User: A methionine on one of the target's helices lies amid several side chains of this nanobody. The target is a histidine kinase/HSP90-like ATPase domain-containing protein from unclassified Eubacteriales, possibly just one domain of it.

Target sequence: MSNNTIKLSLPLNPAYVSTIRLTSSSISERMNFNVSEVEDIKTAISETATYIINSCNPQHCSSFDVTFKMEAEKLFVDILIPTACSDFLESQDNMSLIMIKGCMNEFKVDKDKLNNVTNIHLMKLKG

Starting nanobody: QVQLVESGGGLVQPGGSLRLSCAASGSTSGVFAMGWYRQAPGKQRELVAHIFSNGKLYYADSVKGRFTISRDNAKNTVYLQMNSLKPEDTAVYYCNEVSRYYDYEGGYIGPKVNSWGQGTQVTVSS

A model of the two together, with the target as the first chain:
Amino acid sequence: MSNNTIKLSLPLNPAYVSTIRLTSSSISERMNFNVSEVEDIKTAISETATYIINSCNPQHCSSFDVTFKMEAEKLFVDILIPTACSDFLESQDNMSLIMIKGCMNEFKVDKDKLNNVTNIHLMKLKG
Amino acid sequence: QVQLVESGGGLVQPGGSLRLSCAASGSTSGVFAMGWYRQAPGKQRELVAHIFSNGKLYYADSVKGRFTISRDNAKNTVYLQMNSLKPEDTAVYYCNEVSRYYDYEGGYIGPKVNSWGQGTQVTVSS
Repeated sequence: MSNNTIKLSLPLNPAYVSTIRLTSSSISERMNFNVSEVEDIKTAISETATYIINSCNPQHCSSFDVTFKMEAEKLFVDILIPTACSDFLESQDNMSLIMIKGCMNEFKVDKDKLNNVTNIHLMKLKG
Repeated sequence: QVQLVESGGGLVQPGGSLRLSCAASGSTSGVFAMGWYRQAPGKQRELVAHIFSNGKLYYADSVKGRFTISRDNAKNTVYLQMNSLKPEDTAVYYCNEVSRYYDYEGGYIGPKVNSWGQGTQVTVSS
């Protein structure tokens, strides 16, 4: 039962950044990440959500889906948005993206223009 | 509140080396990352490197393999070792400090630059 998947679907609204942050905190603490690692996970998830909310065109998206997958020593977080509102992820030296990458062991963006689905993949490994 | 003082700039020949220092004074509690930026005359300030509190490093493509960022926590000092210097590296180099910003409930809401240094000139010329 420890290898569970938790899914959230949240409105594109700043009010819910705290919801995903608190959920990520709860999960990472139950997985026994240390204090510094929990802060990194909370940072990356909060910054990603804030970046999406501030950057997505509301005509193309009203919500975003988050999946937490807990495996042994790894936390995976996958965030799905429409590809049509993913242009902000093309930046080269965006401060937000650099800071997110600094927190996590993996950061990847997989765009599917044909199906209008972009996956933002994050992973933290227990040190 | 936090003051950052860069040093170690100067005039150097192409292919030479310099080591920049950024000494932080004041409270450094909550520091998320420290970084180096540079600004050449008439150009925008650009990122050179970051070192994160967890030890991860970031380098701009233009300096990878030539520059190394490091930190001495006992001295609250961040270094930039610059090797194989080119005339294109001529700029004023600034260090900065990035902290995690919290809401009133203690949750993290974003990284923000808290402080910039005054800058140190690096000139790479014949």

How do they meet?

Reply: That methionine is target Met99, numbering each chain sequentially, without an antibody scheme. Binder Phe32, His50, Phe52, Val98 and Pro111 gather around it. Nearby, binder Asn54 and Arg100 reach target Asp40 on an acidic helical stretch. All structures and binding outcomes here are computational estimates, and none has been measured.

User: Could Y58S with R100Q cost the binder some of its grip?

Reply: Yes, the predicted grip loosens greatly. In the starting design, Tyr58 in CDR2 hydrogen-bonds to target Asp93 and rests on Ile98. Arg100 in CDR3 lies along target Glu39, forms a salt bridge with Asp40 and hydrogen-bonds to Thr43. Serine lacks the ring and glutamine the charge, so either mutation could be responsible. The candidate has no reliable modelled placement, and the starting design remains the parent sequence.

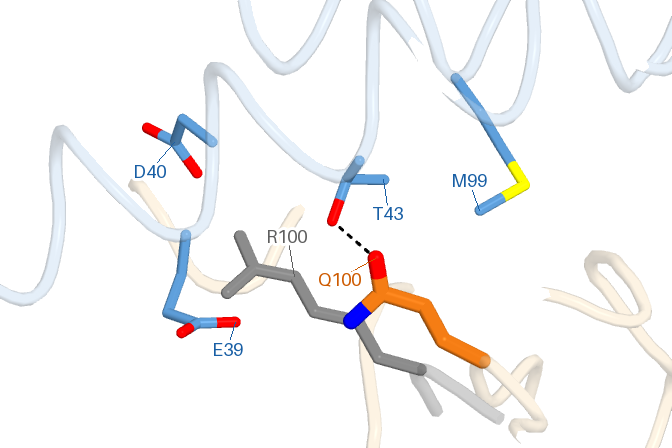
R100Q is shown with the old side chain in gray, the new one in orange, and target Glu39, Asp40, Thr43 and Met99 in blue. Dashes in these pictures mark polar contacts in a single prediction; the text goes by what most predictions agree on, which may be fewer bonds.

User: Is binding gained or reduced with K56Q and L57T?

Reply: Gained, by prediction. In CDR2, Lys56 touches target Gly102 and hydrogen-bonds to the backbone of Met104, whereas Gln56 bonds to the target backbone at Lys101, Gly102 and Met104. An amide can both donate and accept hydrogen bonds, which plausibly suits exposed backbone. Binder position 57 makes no steady contact before or after, though it may contribute indirectly. Binder Tyr58 loses its bond to target Asp93. Both mutations enter the parent sequence.

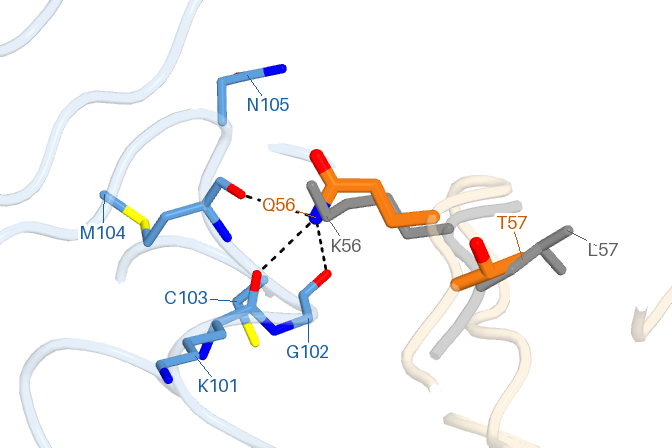
K56Q and L57T appear beside the target stretch from Lys101 to Asn105.

User: Do G30N and Y102T improve complementarity at the interface?

Reply: No, predicted binding worsens sharply. Position 30 in CDR1 has no steady target contact either way, and Tyr102 in CDR3 only grazes target Glu39, a contact threonine drops. Elsewhere, binder His50 leaves target Met99, and binder Pro111 trades target Thr43 for Met95. These small changes don't readily explain so large a loss.

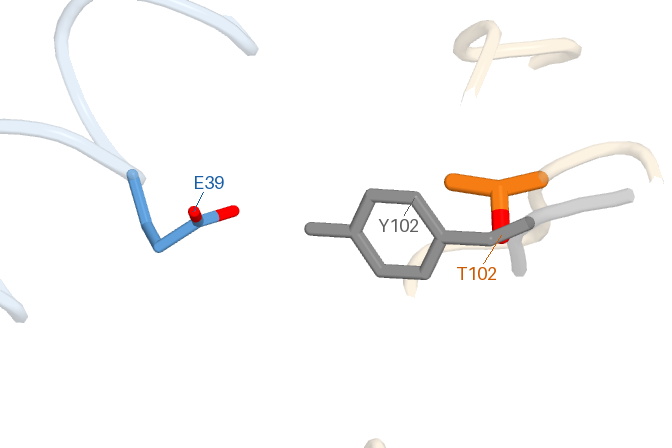
Y102T is drawn with target Glu39.

User: Do N54E and Q56L make a stronger binder than the parent sequence, or a weaker one?

Reply: A much weaker one, as modelled, with no dependable bound arrangement. Asn54 in CDR2 hydrogen-bonds to target Asp40 and the backbone of Gly102, so glutamate would probably set one negative charge against another. Leucine's side chain also cannot make the hydrogen bonds of binder Gln56.

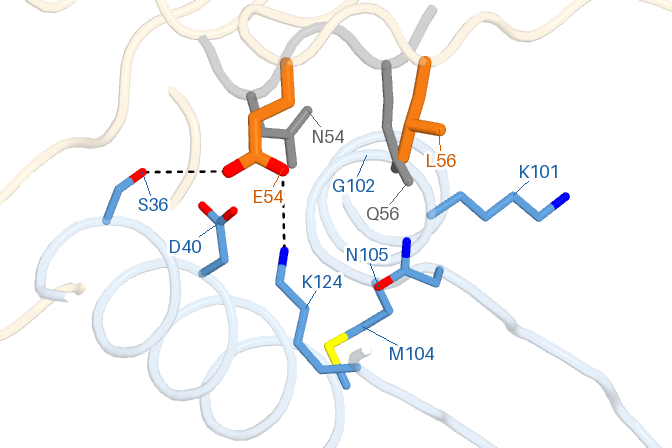
N54E and Q56L are shown with target residues including Asp40, Lys101, Gly102 and Met104.

User: Could N54E with Y108G loosen the binder's hold?

Reply: Yes, the computed hold is far looser, and the binder's position becomes uncertain. In the parent sequence, Tyr108 in CDR3 lies across target Arg21, Thr43, Ser46 and Glu47, hydrogen-bonding to the last. Glycine removes that whole side chain, while binder Glu54 may again repel target Asp40. The two effects can't be separated.

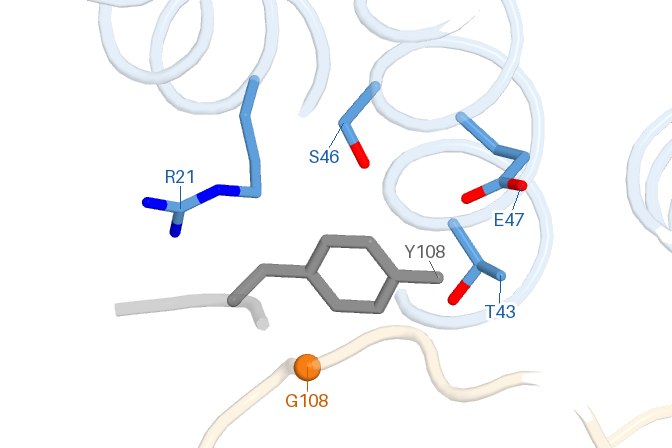
Y108G appears against target Arg21, Thr43, Ser46 and Glu47.

User: Do F52D and Q56P increase binding or reduce it?

Reply: They reduce predicted binding severely, and no convincing complex emerges. Phe52 in CDR2 covers target Ile98, Met99 and Gly102, a nonpolar patch where burying aspartate is likely costly. Proline gives up the amide of binder Gln56 and may also distort the loop.

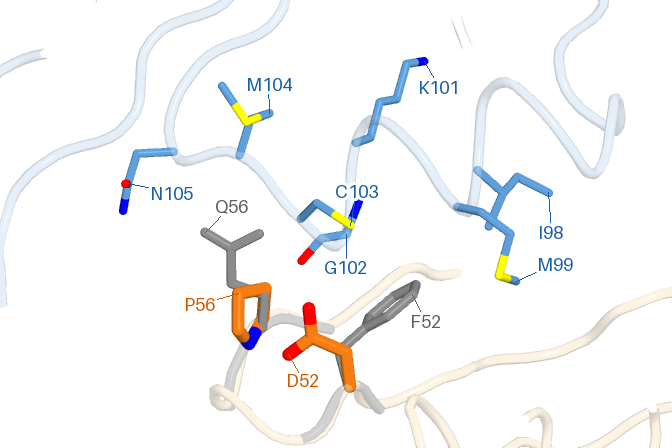
F52D and Q56P are laid onto the parent sequence's pose near target Ile98, Met99, Gly102 and Met104.

User: Does F52L with R100D improve the fit to the target?

Reply: No, binding is expected to be far worse, and the candidate can't be placed with confidence. Leucine keeps binder position 52 hydrophobic but loses the flat ring. Aspartate reverses the charge of binder Arg100 beside target Glu39 and Asp40, probably turning attraction into repulsion.

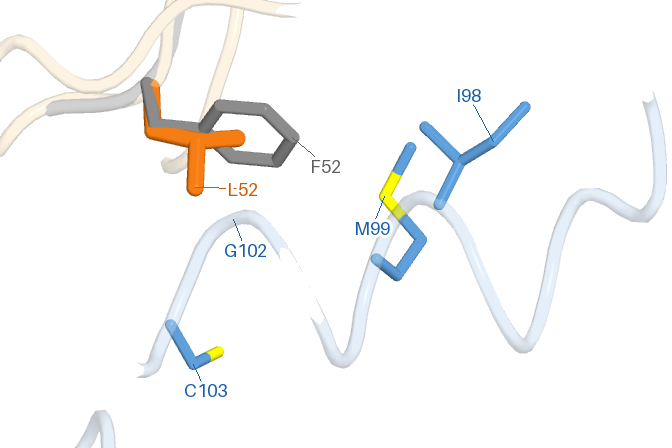
F52L is overlaid on the parent sequence's pose with target Ile98, Met99, Gly102 and Cys103.

User: Which better describes the candidate with F32V and F52Y: stronger than the parent sequence, or weaker?

Reply: Weaker, in the prediction, and the binder shifts. Phe32 in CDR1 touches target Met99 and Cys103, while valine touches Met99 and Gly102. Binder Tyr52 sits on target Lys101 and Gly102, leaving Ile98 and Met99. Some packing reorganizes, with binder His50 and Val98 reaching target Ile98, but binder Leu47 loses that residue and binder Asn54 loses its bond to target Asp40. The added hydroxyl, the smaller valine or both may drive the move.

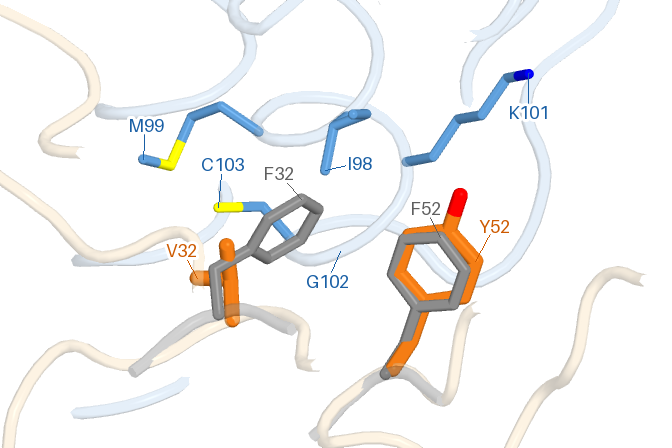
F32V and F52Y are shown near target Ile98, Met99, Lys101, Gly102 and Cys103, with the old binder laid onto the new pose.

User: Could T28S and P111I cost the binder some grip?

Reply: No, the predicted grip tightens. Pro111 in CDR3 touches target Thr43, Glu47 and Met99, and isoleucine keeps the latter two. Its larger hydrophobic side chain may fit the methionine better, or losing proline may relax the loop. Binder Gln56 also gains a hydrogen bond to target Asn105. Position 28 in CDR1 has no lasting contact in either form, but neither mutation is tested alone. Both join the parent sequence.

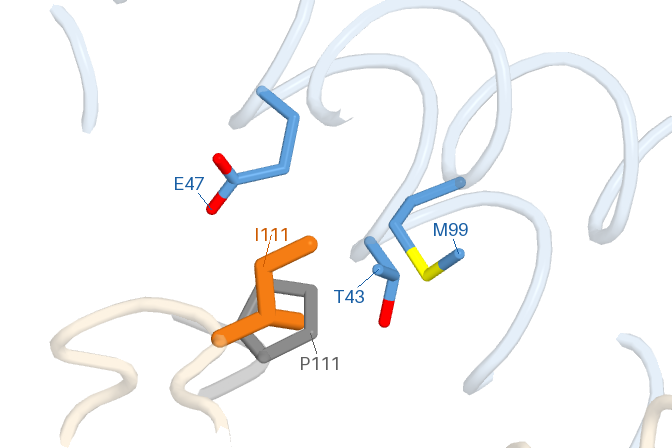
P111I is drawn with target Thr43, Glu47 and Met99.

User: Is binding gained or reduced with G30N and R100P?

Reply: Greatly reduced, as computed, with no trustworthy placement. Proline can replace neither the salt bridge from binder Arg100 to target Asp40 nor the hydrogen bond to Thr43, and it constrains the backbone. Binder Gly30 has no steady contact, but G30N also appears in an earlier losing candidate, so it can't be assumed harmless.

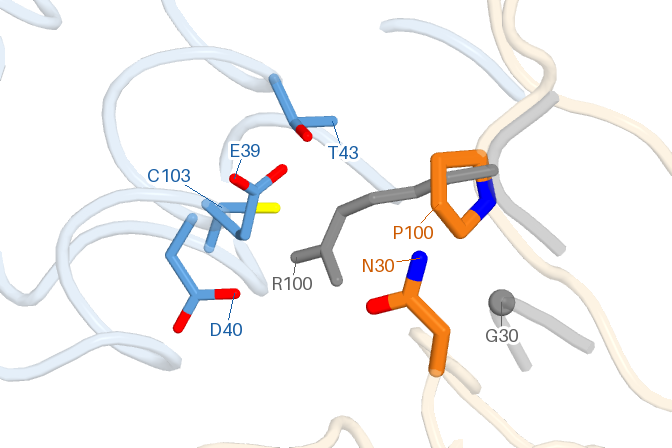
R100P and G30N appear with target Glu39, Asp40, Thr43 and Cys103.

User: Does pairing R100P with E105Y improve complementarity?

Reply: No, modelled binding is much worse, and the arrangement of the complex is unresolved. Glu105 in CDR3 has no steady target contact to lose, so the missing arginine is the likelier cause. Whatever tyrosine offers, it doesn't compensate.

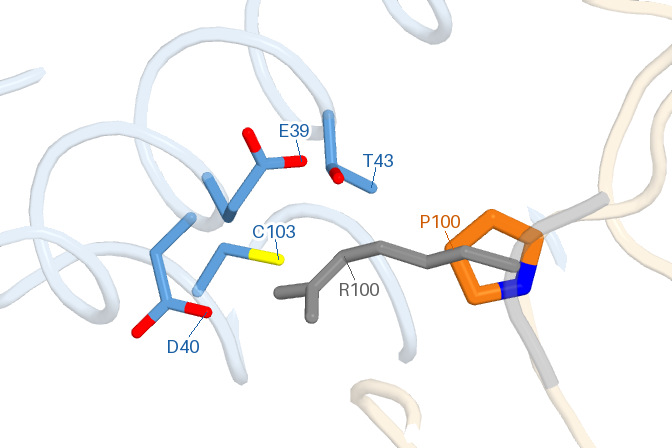
R100P is laid onto the parent sequence's pose beside target Glu39, Asp40, Thr43 and Cys103.

User: Is the candidate with R100P and Y102T a stronger binder or a weaker one?

Reply: A far weaker one by prediction, without a well-defined pose. In the current parent sequence, binder Tyr102 hydrogen-bonds to target Glu39, and threonine is probably too short to do so. Together the mutations remove neighboring links to the acidic stretch.

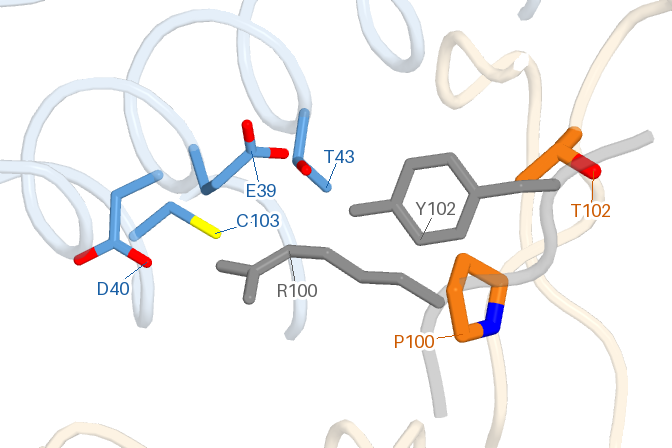
R100P and Y102T are shown with target Glu39, Asp40, Thr43 and Cys103.

User: Could F32A with R100P weaken the hold on the target?

Reply: Yes, the expected hold weakens greatly, leaving no reliable geometry. Alanine removes the ring that binder Phe32 sets against target Met99 and Cys103, so the candidate presumably loses hydrophobic packing along with the salt bridge.

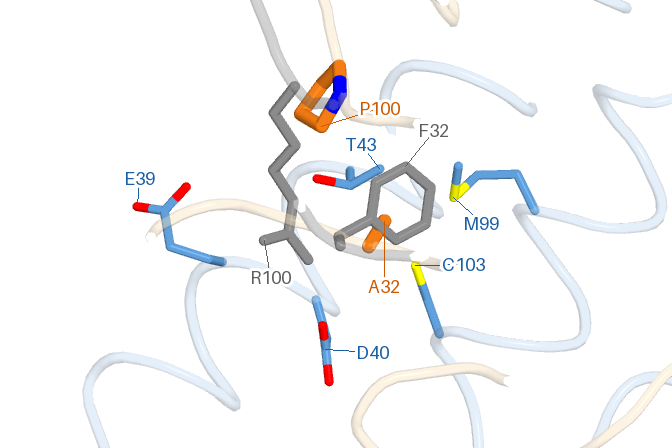
R100P and F32A appear near target Glu39, Asp40, Thr43, Met99 and Cys103.

User: Does binding rise or fall with Y108S and I111R?

Reply: Predicted binding falls steeply, and the new contacts can't be assigned. Serine is likely too small to cover target Arg21, Thr43 and Ser46 or reach Glu47 as binder Tyr108 does. Arginine at binder position 111 could in principle pair with target Glu47, but it also brings bulk and charge next to Met99.

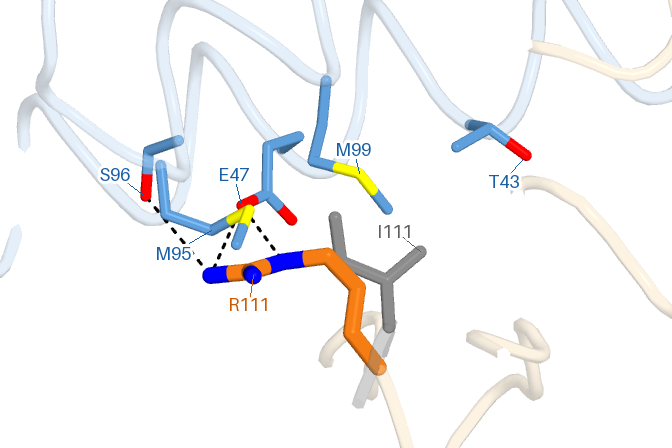
I111R is drawn with target Thr43, Glu47, Met95, Ser96 and Met99.

User: Do F52S and Y108E make the surfaces match better?

Reply: No, computed binding worsens greatly, with no settled placement. Both aromatic rings go. Binder Ser52 would leave target Ile98 and Met99 less covered, and binder Glu108, though it might attract target Arg21, would also sit near the target's acidic Glu47.

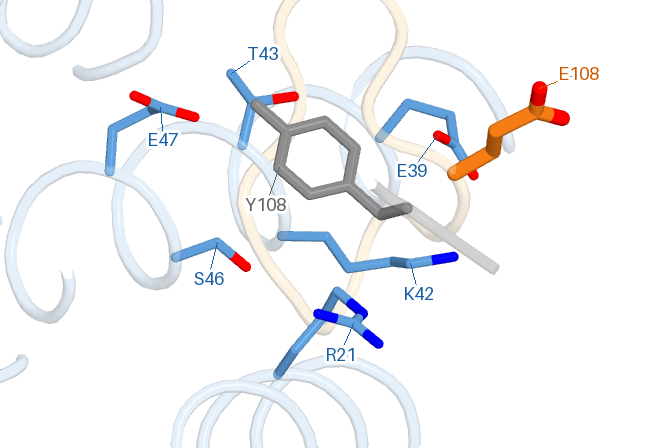
Y108E is overlaid on the parent sequence's pose among target residues including Arg21, Thr43, Ser46 and Glu47.

User: With F52V and Y108N, is the binder stronger or weaker than the parent sequence?

Reply: Much weaker, as predicted, and its orientation is uncertain. Valine remains hydrophobic and asparagine can still hydrogen-bond, but both are smaller than the rings they replace. That suggests size and reach matter at one or both positions.

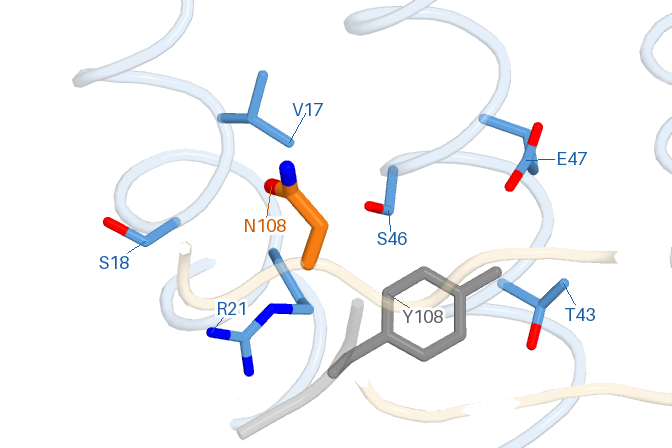
Y108N appears with target residues including Arg21, Thr43, Ser46 and Glu47.

User: Which design is best overall?

Reply: The one carrying T28S, K56Q, L57T and P111I. It is predicted to bind far better than the starting design, with moderate confidence in the modelled interface.

Its sequence is: QVQLVESGGGLVQPGGSLRLSCAASGSSSGVFAMGWYRQAPGKQRELVAHIFSNGQTYYADSVKGRFTISRDNAKNTVYLQMNSLKPEDTAVYYCNEVSRYYDYEGGYIGIKVNSWGQGTQVTVSS

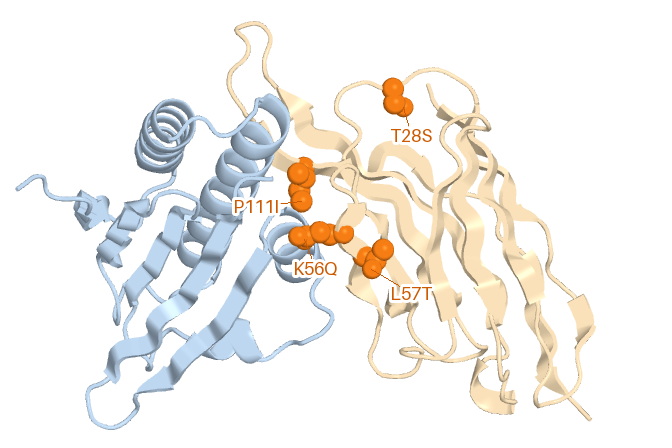
The final complex shows the target in pale blue and the binder in pale orange, with side chains that differ from the start as orange spheres.

User: What does this target want from a binder?

Reply: The predictions favor hydrophobic cover over target Ile98, Met99 and Cys103, centered on binder Phe32, Phe52 and Ile111 and supported by Leu47, His50, Tyr58 and Val98. At target Glu39 and Asp40, they favor a positive binder Arg100, with neutral hydrogen-bonding partners in Asn54 and Tyr102. They also favor a tyrosine at binder position 108, spanning target Thr43 and Ser46 to reach Glu47, and a glutamine at binder position 56 to meet the target backbone around Gly102.

They disfavor candidates that put acids at binder positions 52, 54, 100 or 108, shrink the interface rings, introduce proline at 56 or 100, or place arginine at 111. Even the milder pairing of F32V and F52Y loses ground. Because every candidate changes two residues, each single-position preference remains an inference.